The target is ferredoxin.

Target sequence: MATIKHNEKEEQVDDGSNIKAACEALGVPFGCRSGYCGTCKITILSGSENLSPLTPEEDDMGRDLQHRLACQCKISKGIVEIKIDA

Starting antibody Fv, numbered sequentially along each chain: VH: EVKLEESGGGLVQPGRSMKLSCVASGFTFSKYPMNWVRQSPEKGLEWIAQIENEILDYETYYSDSVKGRFTISRDDSKSSVYLQMKNLRSEDMGIYYCTWESSRDGNWGQGTSVTVSS VL: DVVMTQTPLSLPVSLGDQASISCRSSQSLLFSDGINLLHWYLQKPGQSPKLLIHRASNRQSGVPDRFSGSGSGTDFTLKISRVEAEDLGVYFCSQPGKDTDTFGGGTKLELK

Backbone model:
Amino acid sequence: MATIKHNEKEEQVDDGSNIKAACEALGVPFGCRSGYCGTCKITILSGSENLSPLTPEEDDMGRDLQHRLACQCKISKGIVEIKIDA
Amino acid sequence: EVKLEESGGGLVQPGRSMKLSCVASGFTFSKYPMNWVRQSPEKGLEWIAQIENEILDYETYYSDSVKGRFTISRDDSKSSVYLQMKNLRSEDMGIYYCTWESSRDGNWGQGTSVTVSS
Amino acid sequence: DVVMTQTPLSLPVSLGDQASISCRSSQSLLFSDGINLLHWYLQKPGQSPKLLIHRASNRQSGVPDRFSGSGSGTDFTLKISRVEAEDLGVYFCSQPGKDTDTFGGGTKLELK
Repeated sequence: MATIKHNEKEEQVDDGSNIKAACEALGVPFGCRSGYCGTCKITILSGSENLSPLTPEEDDMGRDLQHRLACQCKISKGIVEIKIDA
Repeated sequence: EVKLEESGGGLVQPGRSMKLSCVASGFTFSKYPMNWVRQSPEKGLEWIAQIENEILDYETYYSDSVKGRFTISRDDSKSSVYLQMKNLRSEDMGIYYCTWESSRDGNWGQGTSVTVSS
Repeated sequence: DVVMTQTPLSLPVSLGDQASISCRSSQSLLFSDGINLLHWYLQKPGQSPKLLIHRASNRQSGVPDRFSGSGSGTDFTLKISRVEAEDLGVYFCSQPGKDTDTFGGGTKLELK
């Protein structure tokens, strides 16, 4: 089980799964289903190595390993701590 | 250069089935959702269905007008998206496009015509 | 559902005229970082729609600078400073960002 943390809240995610439902439960807004609206921006405070590589859409949106789109991420293992960029 | 090529349209009787195909190239197909959109004189452009990429577990979404009758699917190894249409009705008639959109781009195929007639 | 309303439905012009097309949405299309997720397409006769403008104001590669998009939130405008014959066809606004993709009803740019 992997874990997403936001402040004092956390959500568990199966290893290798996308983080959308966990991030929604933590309060990350989602406007579109596919990452091209930029609404699901998060900052990775720790554990970025546990997230899947940047996607082409994240590159087009000027993201980097510390500034991700939550709808474009899978978590392999461990703990990732986020900050919501809304 | 993004290319999307639909096929499989034609004449079909009401109540019958038809499967549309679309082959894509020129972008990282597996990293994007794909859509079907139809165009008719009565309703203009109408979004029909979307299928997500692998990151979002290939989740599917349908307009209320086709839910339960149409099935979208994809095969990332063939860069292809499909629309299985069952129980076709006259209101399903039109030109069907497969479409790809990103935050900075949007490409439509040439369309495949679906005629529903007795 | 987001309702997209285009005006006018038909816009007769002479070549060389300025043209202005409006698109209004029932909900704000302004997302984070000031992104207005509104696209403009041109459909020429017998062709599929082709993207002209992404994110309200950004011209696609190869689109002449006589095309300009503007607006924010719920009100958007596409302007053509000097209409040429190749510009004739039906213009659509599109919002791909909210739940279900939706489109304007189209504006036919045609010769008088």

All structures and outcomes described here are computational predictions of the binding interface, and none was measured.

## Step 1: heavy E54Q

The heavy E54Q edit in CDR-H2 was predicted to weaken binding relative to the starting design, which remained the reference. Glu54 had formed a salt bridge with target Lys74, whereas the neutral glutamine offered only a backbone hydrogen bond. Heavy Arg104 gained a salt bridge to target Asp60, but hydrogen bonds to target Asn18, Glu57 and Asp60 disappeared. The negative charge facing Lys74 therefore appeared to matter.

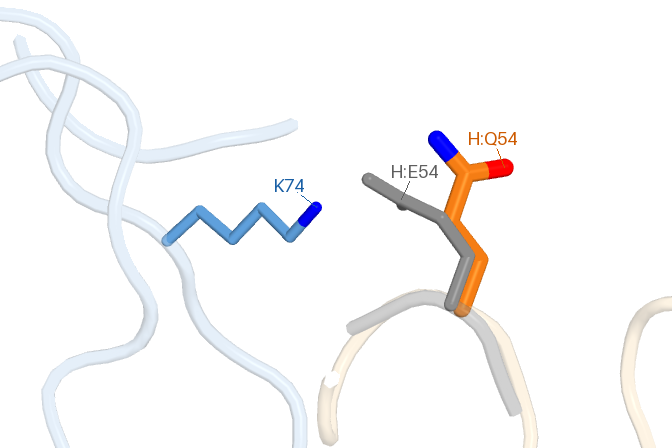
Heavy E54Q beside target Lys74, with the old side chain in gray, the new one in orange and the target in blue. In every panel, a dashed line is a polar contact in that particular model; the discussion ignores those that don't recur across predictions.

## Step 2: light S32P

With light S32P in CDR-L1, the modelled interface improved, and this design became the reference. Ser32 had only grazed target Cys37, Gly38, Thr39 and Lys41. Proline settled against Gly38 and Thr39, while heavy Glu54 added packing against target Lys74. The compact ring probably fitted close to the target loop, and may also have stiffened CDR-L1.

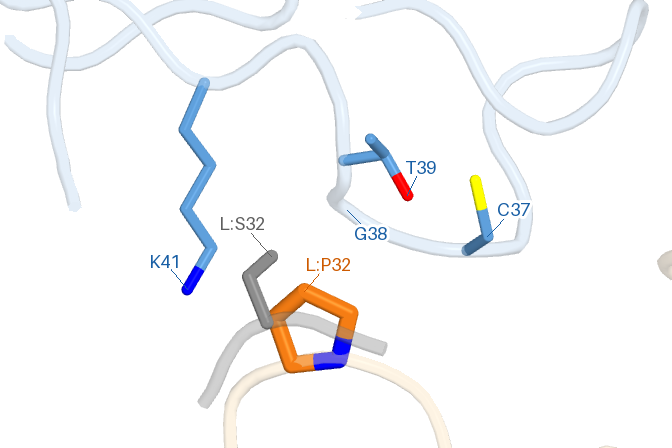
Light S32P with target Cys37, Gly38, Thr39 and Lys41.

## Step 3: heavy P33Q

Heavy P33Q, in CDR-H1, was predicted to impair binding and was dropped. Glutamine kept the proline's contact with target Ser34 and added a hydrogen bond to target Tyr36. Heavy Glu52 also gained a hydrogen bond to Ser34, although heavy Glu54 lost its packing on target Lys74. The new bonds may not have repaid the cost of replacing a rigid ring with a flexible polar side chain.

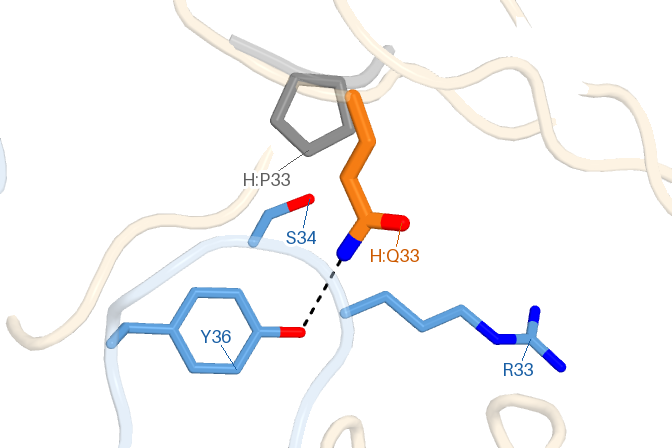
Heavy P33Q with target Arg33, Ser34 and Tyr36.

## Step 4: heavy I55R

Placing arginine in CDR-H2 through heavy I55R was predicted to destabilize the complex severely, so the reference stood. Ile55 had rested against target Gln72 and Lys74 and made a backbone hydrogen bond to target Asn18. The variant could not be placed reliably on the target, leaving its contacts unknown. A long, positive side chain next to Lys74 plausibly suited the site in neither shape nor charge.

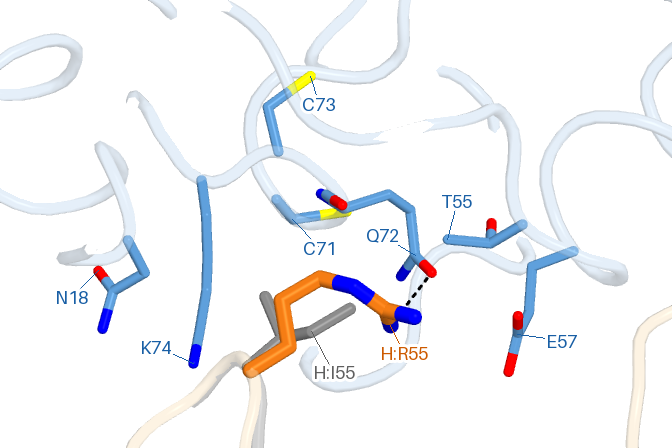
Heavy I55R with nearby target residues, including Asn18, Gln72 and Lys74.

## Step 5: light P32K

The modelled interface deteriorated sharply with light P32K, and proline was retained. Lysine gave up the packing on target Gly38 and Thr39 and instead hydrogen-bonded to the backbone of target Asp85.

The heavy chain's contacts shifted too. Its Asp57 and Glu59 formed salt bridges with target Lys74 and Lys20, respectively, while its Glu54 lost hold of Lys74 and its Glu52 came off target Arg33. Such distant changes suggested that the whole binder had moved to accommodate the lysine.

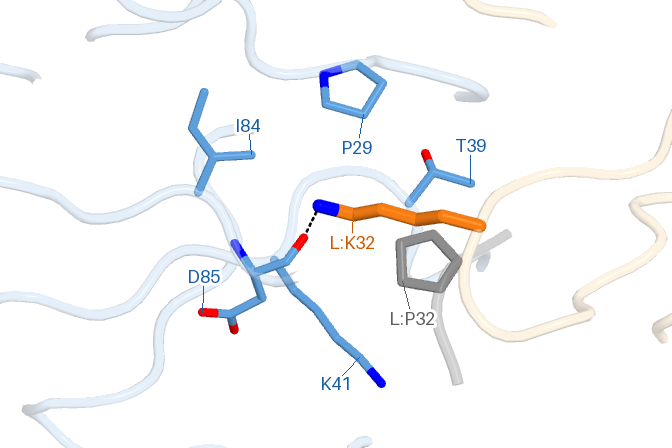
Light P32K with target Pro29, Thr39, Lys41, Ile84 and Asp85, the old binder laid onto the new pose.

## Step 6: heavy L56F

Heavy L56F in CDR-H2 was predicted to weaken binding greatly and was not kept. Leu56 had lain against target Lys20, whose long aliphatic stem can partner a hydrophobic residue. With phenylalanine, no trustworthy arrangement of the complex emerged. The larger, rigid ring may not have fitted the space that leucine occupied.

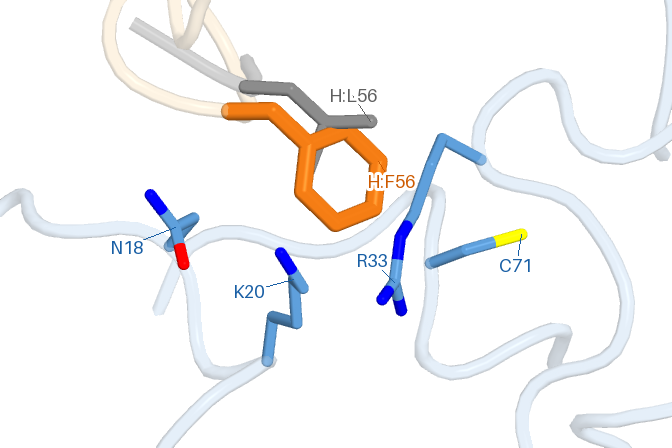
Heavy L56F with target Asn18, Lys20, Arg33 and Cys71.

## Step 7: heavy L56Y

Tyrosine at the same position, heavy L56Y, was predicted to impair binding severely, and Leu56 stayed. The binder's placement was again too uncertain to show what replaced the contact with target Lys20. Since the ring fared badly with or without a hydroxyl, aromatic bulk or shape was the likelier problem than polarity.

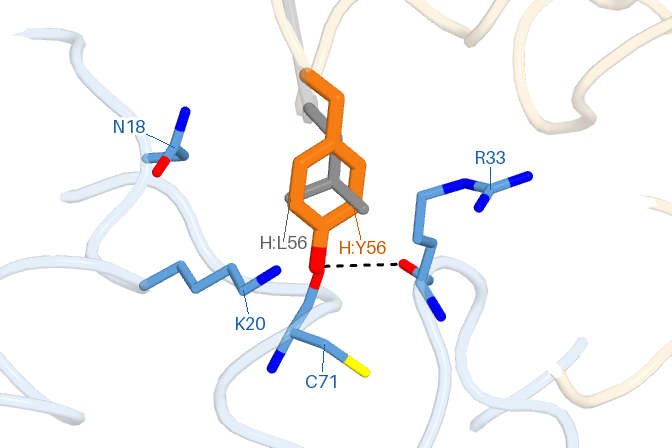
Heavy L56Y with target Asn18, Lys20, Arg33 and Cys71.

## Step 8: heavy S102H

The CDR-H3 edit heavy S102H was predicted to destabilize the complex markedly and was discarded. Ser102 had sat at the edge of contact with target Tyr36 and Glu57. Histidine pressed against Tyr36, but light Leu37 lost its own packing on that ring, and heavy Glu54 no longer packed against target Lys74. The larger residue probably crowded a site that the light chain already served.

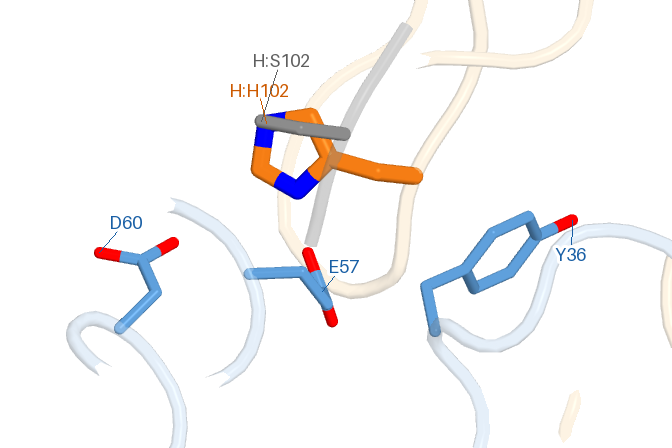
Heavy S102H with target Tyr36, Glu57 and Asp60.

## Step 9: light P32R

Light P32R was predicted to weaken binding, though less drastically than lysine had, and the reference was unchanged. Arginine kept the packing on target Thr39 and hydrogen-bonded to the backbones of target Thr39, Asp85 and Ala86, but lost the contact with Gly38. Heavy Glu54 exchanged packing on target Lys74 for a backbone hydrogen bond. Taken with serine and lysine, this suggested that light position 32 valued a close, rigid fit over polar reach.

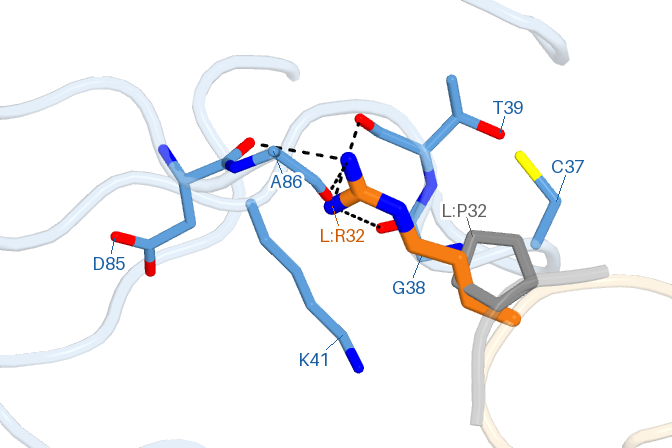
Light P32R with target Cys37, Gly38, Thr39, Lys41, Asp85 and Ala86.

## Step 10: light P96T

Light P96T in CDR-L3 was predicted to strengthen binding, and it joined light S32P in a new reference. Pro96 had simply packed against target Tyr36, whereas threonine formed a hydrogen bond with it. Heavy Tyr32 also came to rest on target Glu57. Heavy Pro33, Glu52 and Glu54 lost packing on target Ser34, Arg33 and Lys74, respectively. A small polar partner for the tyrosine apparently outweighed those losses.

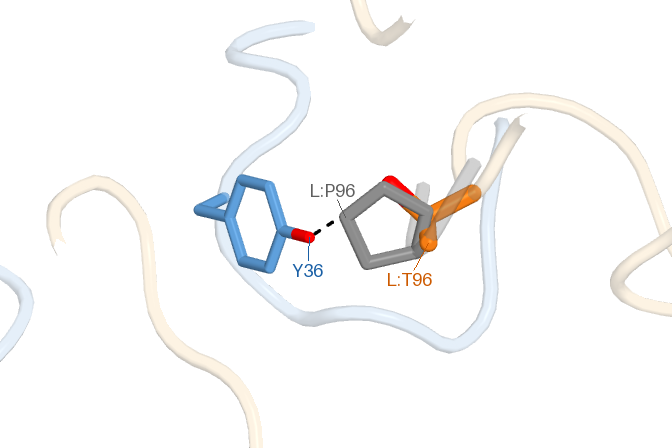
Light P96T with target Tyr36.

## Step 11: light F31Y

Predicted binding was essentially unchanged by light F31Y in CDR-L1, so phenylalanine stayed. Both rings lay against target Cys37, and the added hydroxyl found no partner on the target. A new hydrogen bond between heavy Glu101 and target Tyr36 brought no clear benefit.

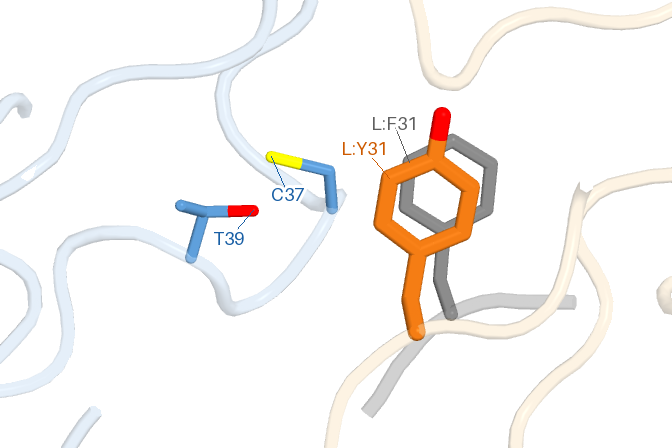
Light F31Y with target Cys37 and Thr39.

## Step 12: heavy E52Q

The CDR-H2 edit heavy E52Q was predicted to improve binding and was carried forward in the reference. Glu52 had made only marginal contact with target Arg33, without a salt bridge despite their opposite charges. Glutamine formed a hydrogen bond to the Arg33 backbone. Its amide can donate to a backbone carbonyl, which a charged carboxylate cannot, and this probably explained the gain.

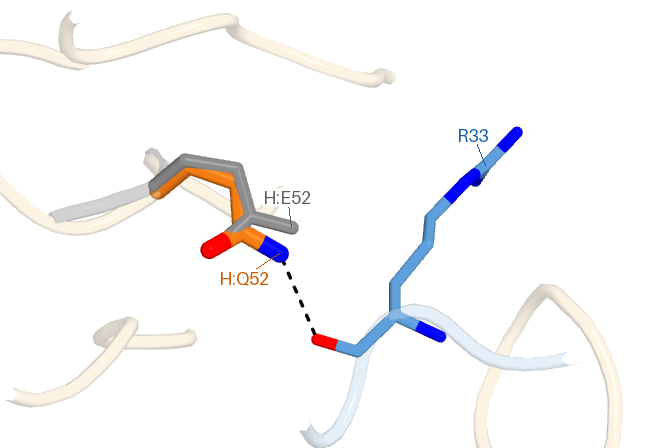
Heavy E52Q with target Arg33.

## Step 13: heavy K31E

Reversing a CDR-H1 charge with heavy K31E made the modelled interface deteriorate, and lysine was kept. Either residue packed against target Pro56, so the contacts did not explain the difference. One possibility was repulsion from the acidic stretch of the target between Glu57 and Asp60.

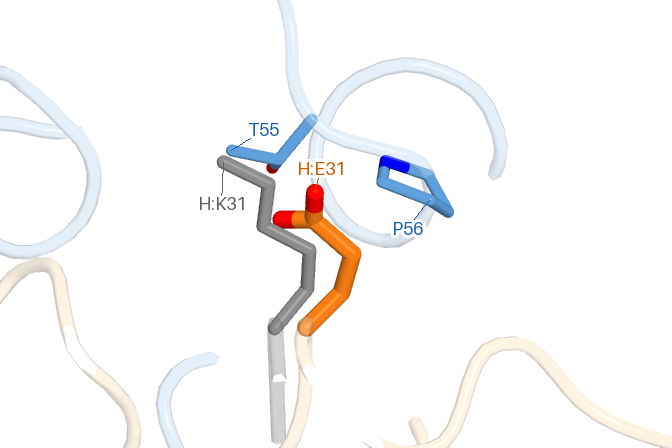
Heavy K31E with target Thr55 and Pro56.

## Step 14: light L37I

Light L37I in CDR-L1 left the predicted stability of the complex about the same and was not adopted. Isoleucine covered target Tyr36 and Cys37 as leucine had. Tyr36 lost its hydrogen bond with light Thr96 but gained others with heavy Glu101 and light His39, and heavy Ser103 met target Met61. These exchanges seemed to balance out.

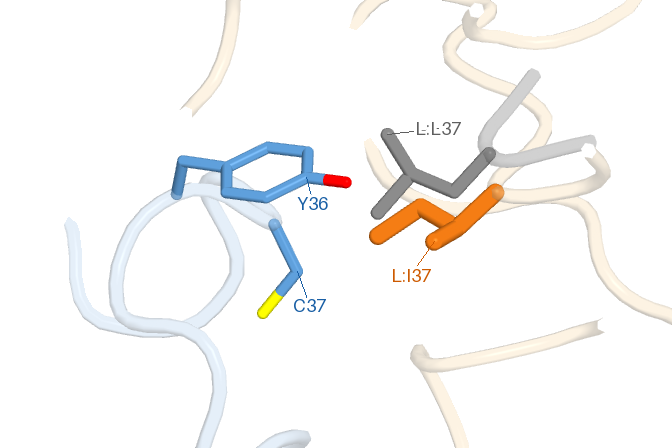
Light L37I with target Tyr36 and Cys37.

## Step 15: heavy G106T

Heavy G106T in CDR-H3 was predicted to impair binding, and glycine remained. Neither residue made lasting contact with the target, so the cause was not visible at the interface. The loop may have needed a backbone conformation that glycine adopts more readily than a branched residue.

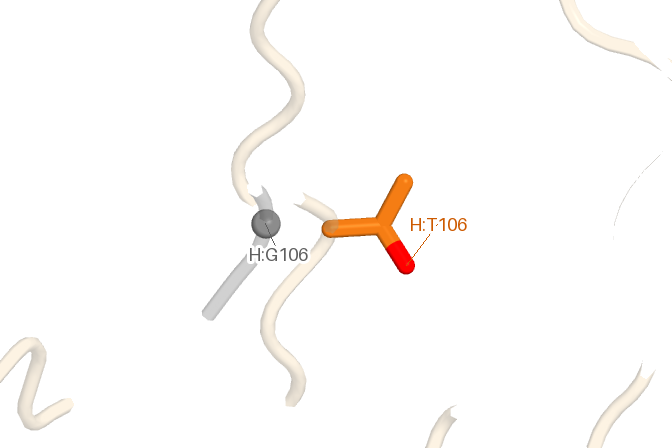
Heavy G106T, with no target residue close enough to be drawn.

## The resulting design

The best design combined light S32P, light P96T and heavy E52Q. It was predicted to bind far more strongly than the starting design, and its interface was modelled with confidence.

Final sequence: VH: EVKLEESGGGLVQPGRSMKLSCVASGFTFSKYPMNWVRQSPEKGLEWIAQIQNEILDYETYYSDSVKGRFTISRDDSKSSVYLQMKNLRSEDMGIYYCTWESSRDGNWGQGTSVTVSS VL: DVVMTQTPLSLPVSLGDQASISCRSSQSLLFPDGINLLHWYLQKPGQSPKLLIHRASNRQSGVPDRFSGSGSGTDFTLKISRVEAEDLGVYFCSQTGKDTDTFGGGTKLELK

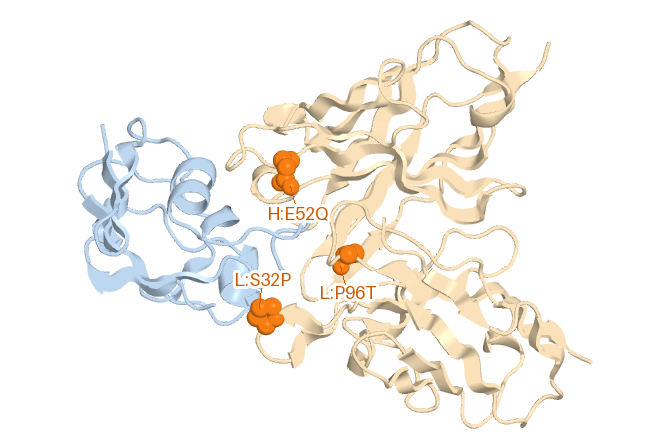
The whole final complex, with the target in pale blue, the binder in pale orange and the side chains that differ from the start as orange spheres.

## What ferredoxin wants from a binder

Along the target loop from Arg33 to Lys41, the predictions favored a close fit and well-placed neutral hydrogen bonds. Heavy Gln50 and Gln52 bonded to the target's Arg33 backbone, light Thr96 engaged target Ser34 and Tyr36, and light Pro32 fitted against target Gly38 and Thr39. Light position 31 accepted either phenylalanine or tyrosine, and light position 37 either leucine or isoleucine.

Around target Asn18, Lys20, Gln72 and Lys74, they favored an acid at heavy position 54 and aliphatic residues at heavy 55 and 56. Heavy Ser103 and Arg104 held target Glu57 and Asp60, and light Asp33 paired with target Lys41, though these positions were never varied.

The predictions argued against long basic residues at light 32, arginine at heavy 55, aromatics at heavy 56, histidine at heavy 102 and glutamate at heavy 31. They also favored keeping heavy Pro33 and Gly106. Extra contacts were a poor guide whenever they came at the expense of the existing fit.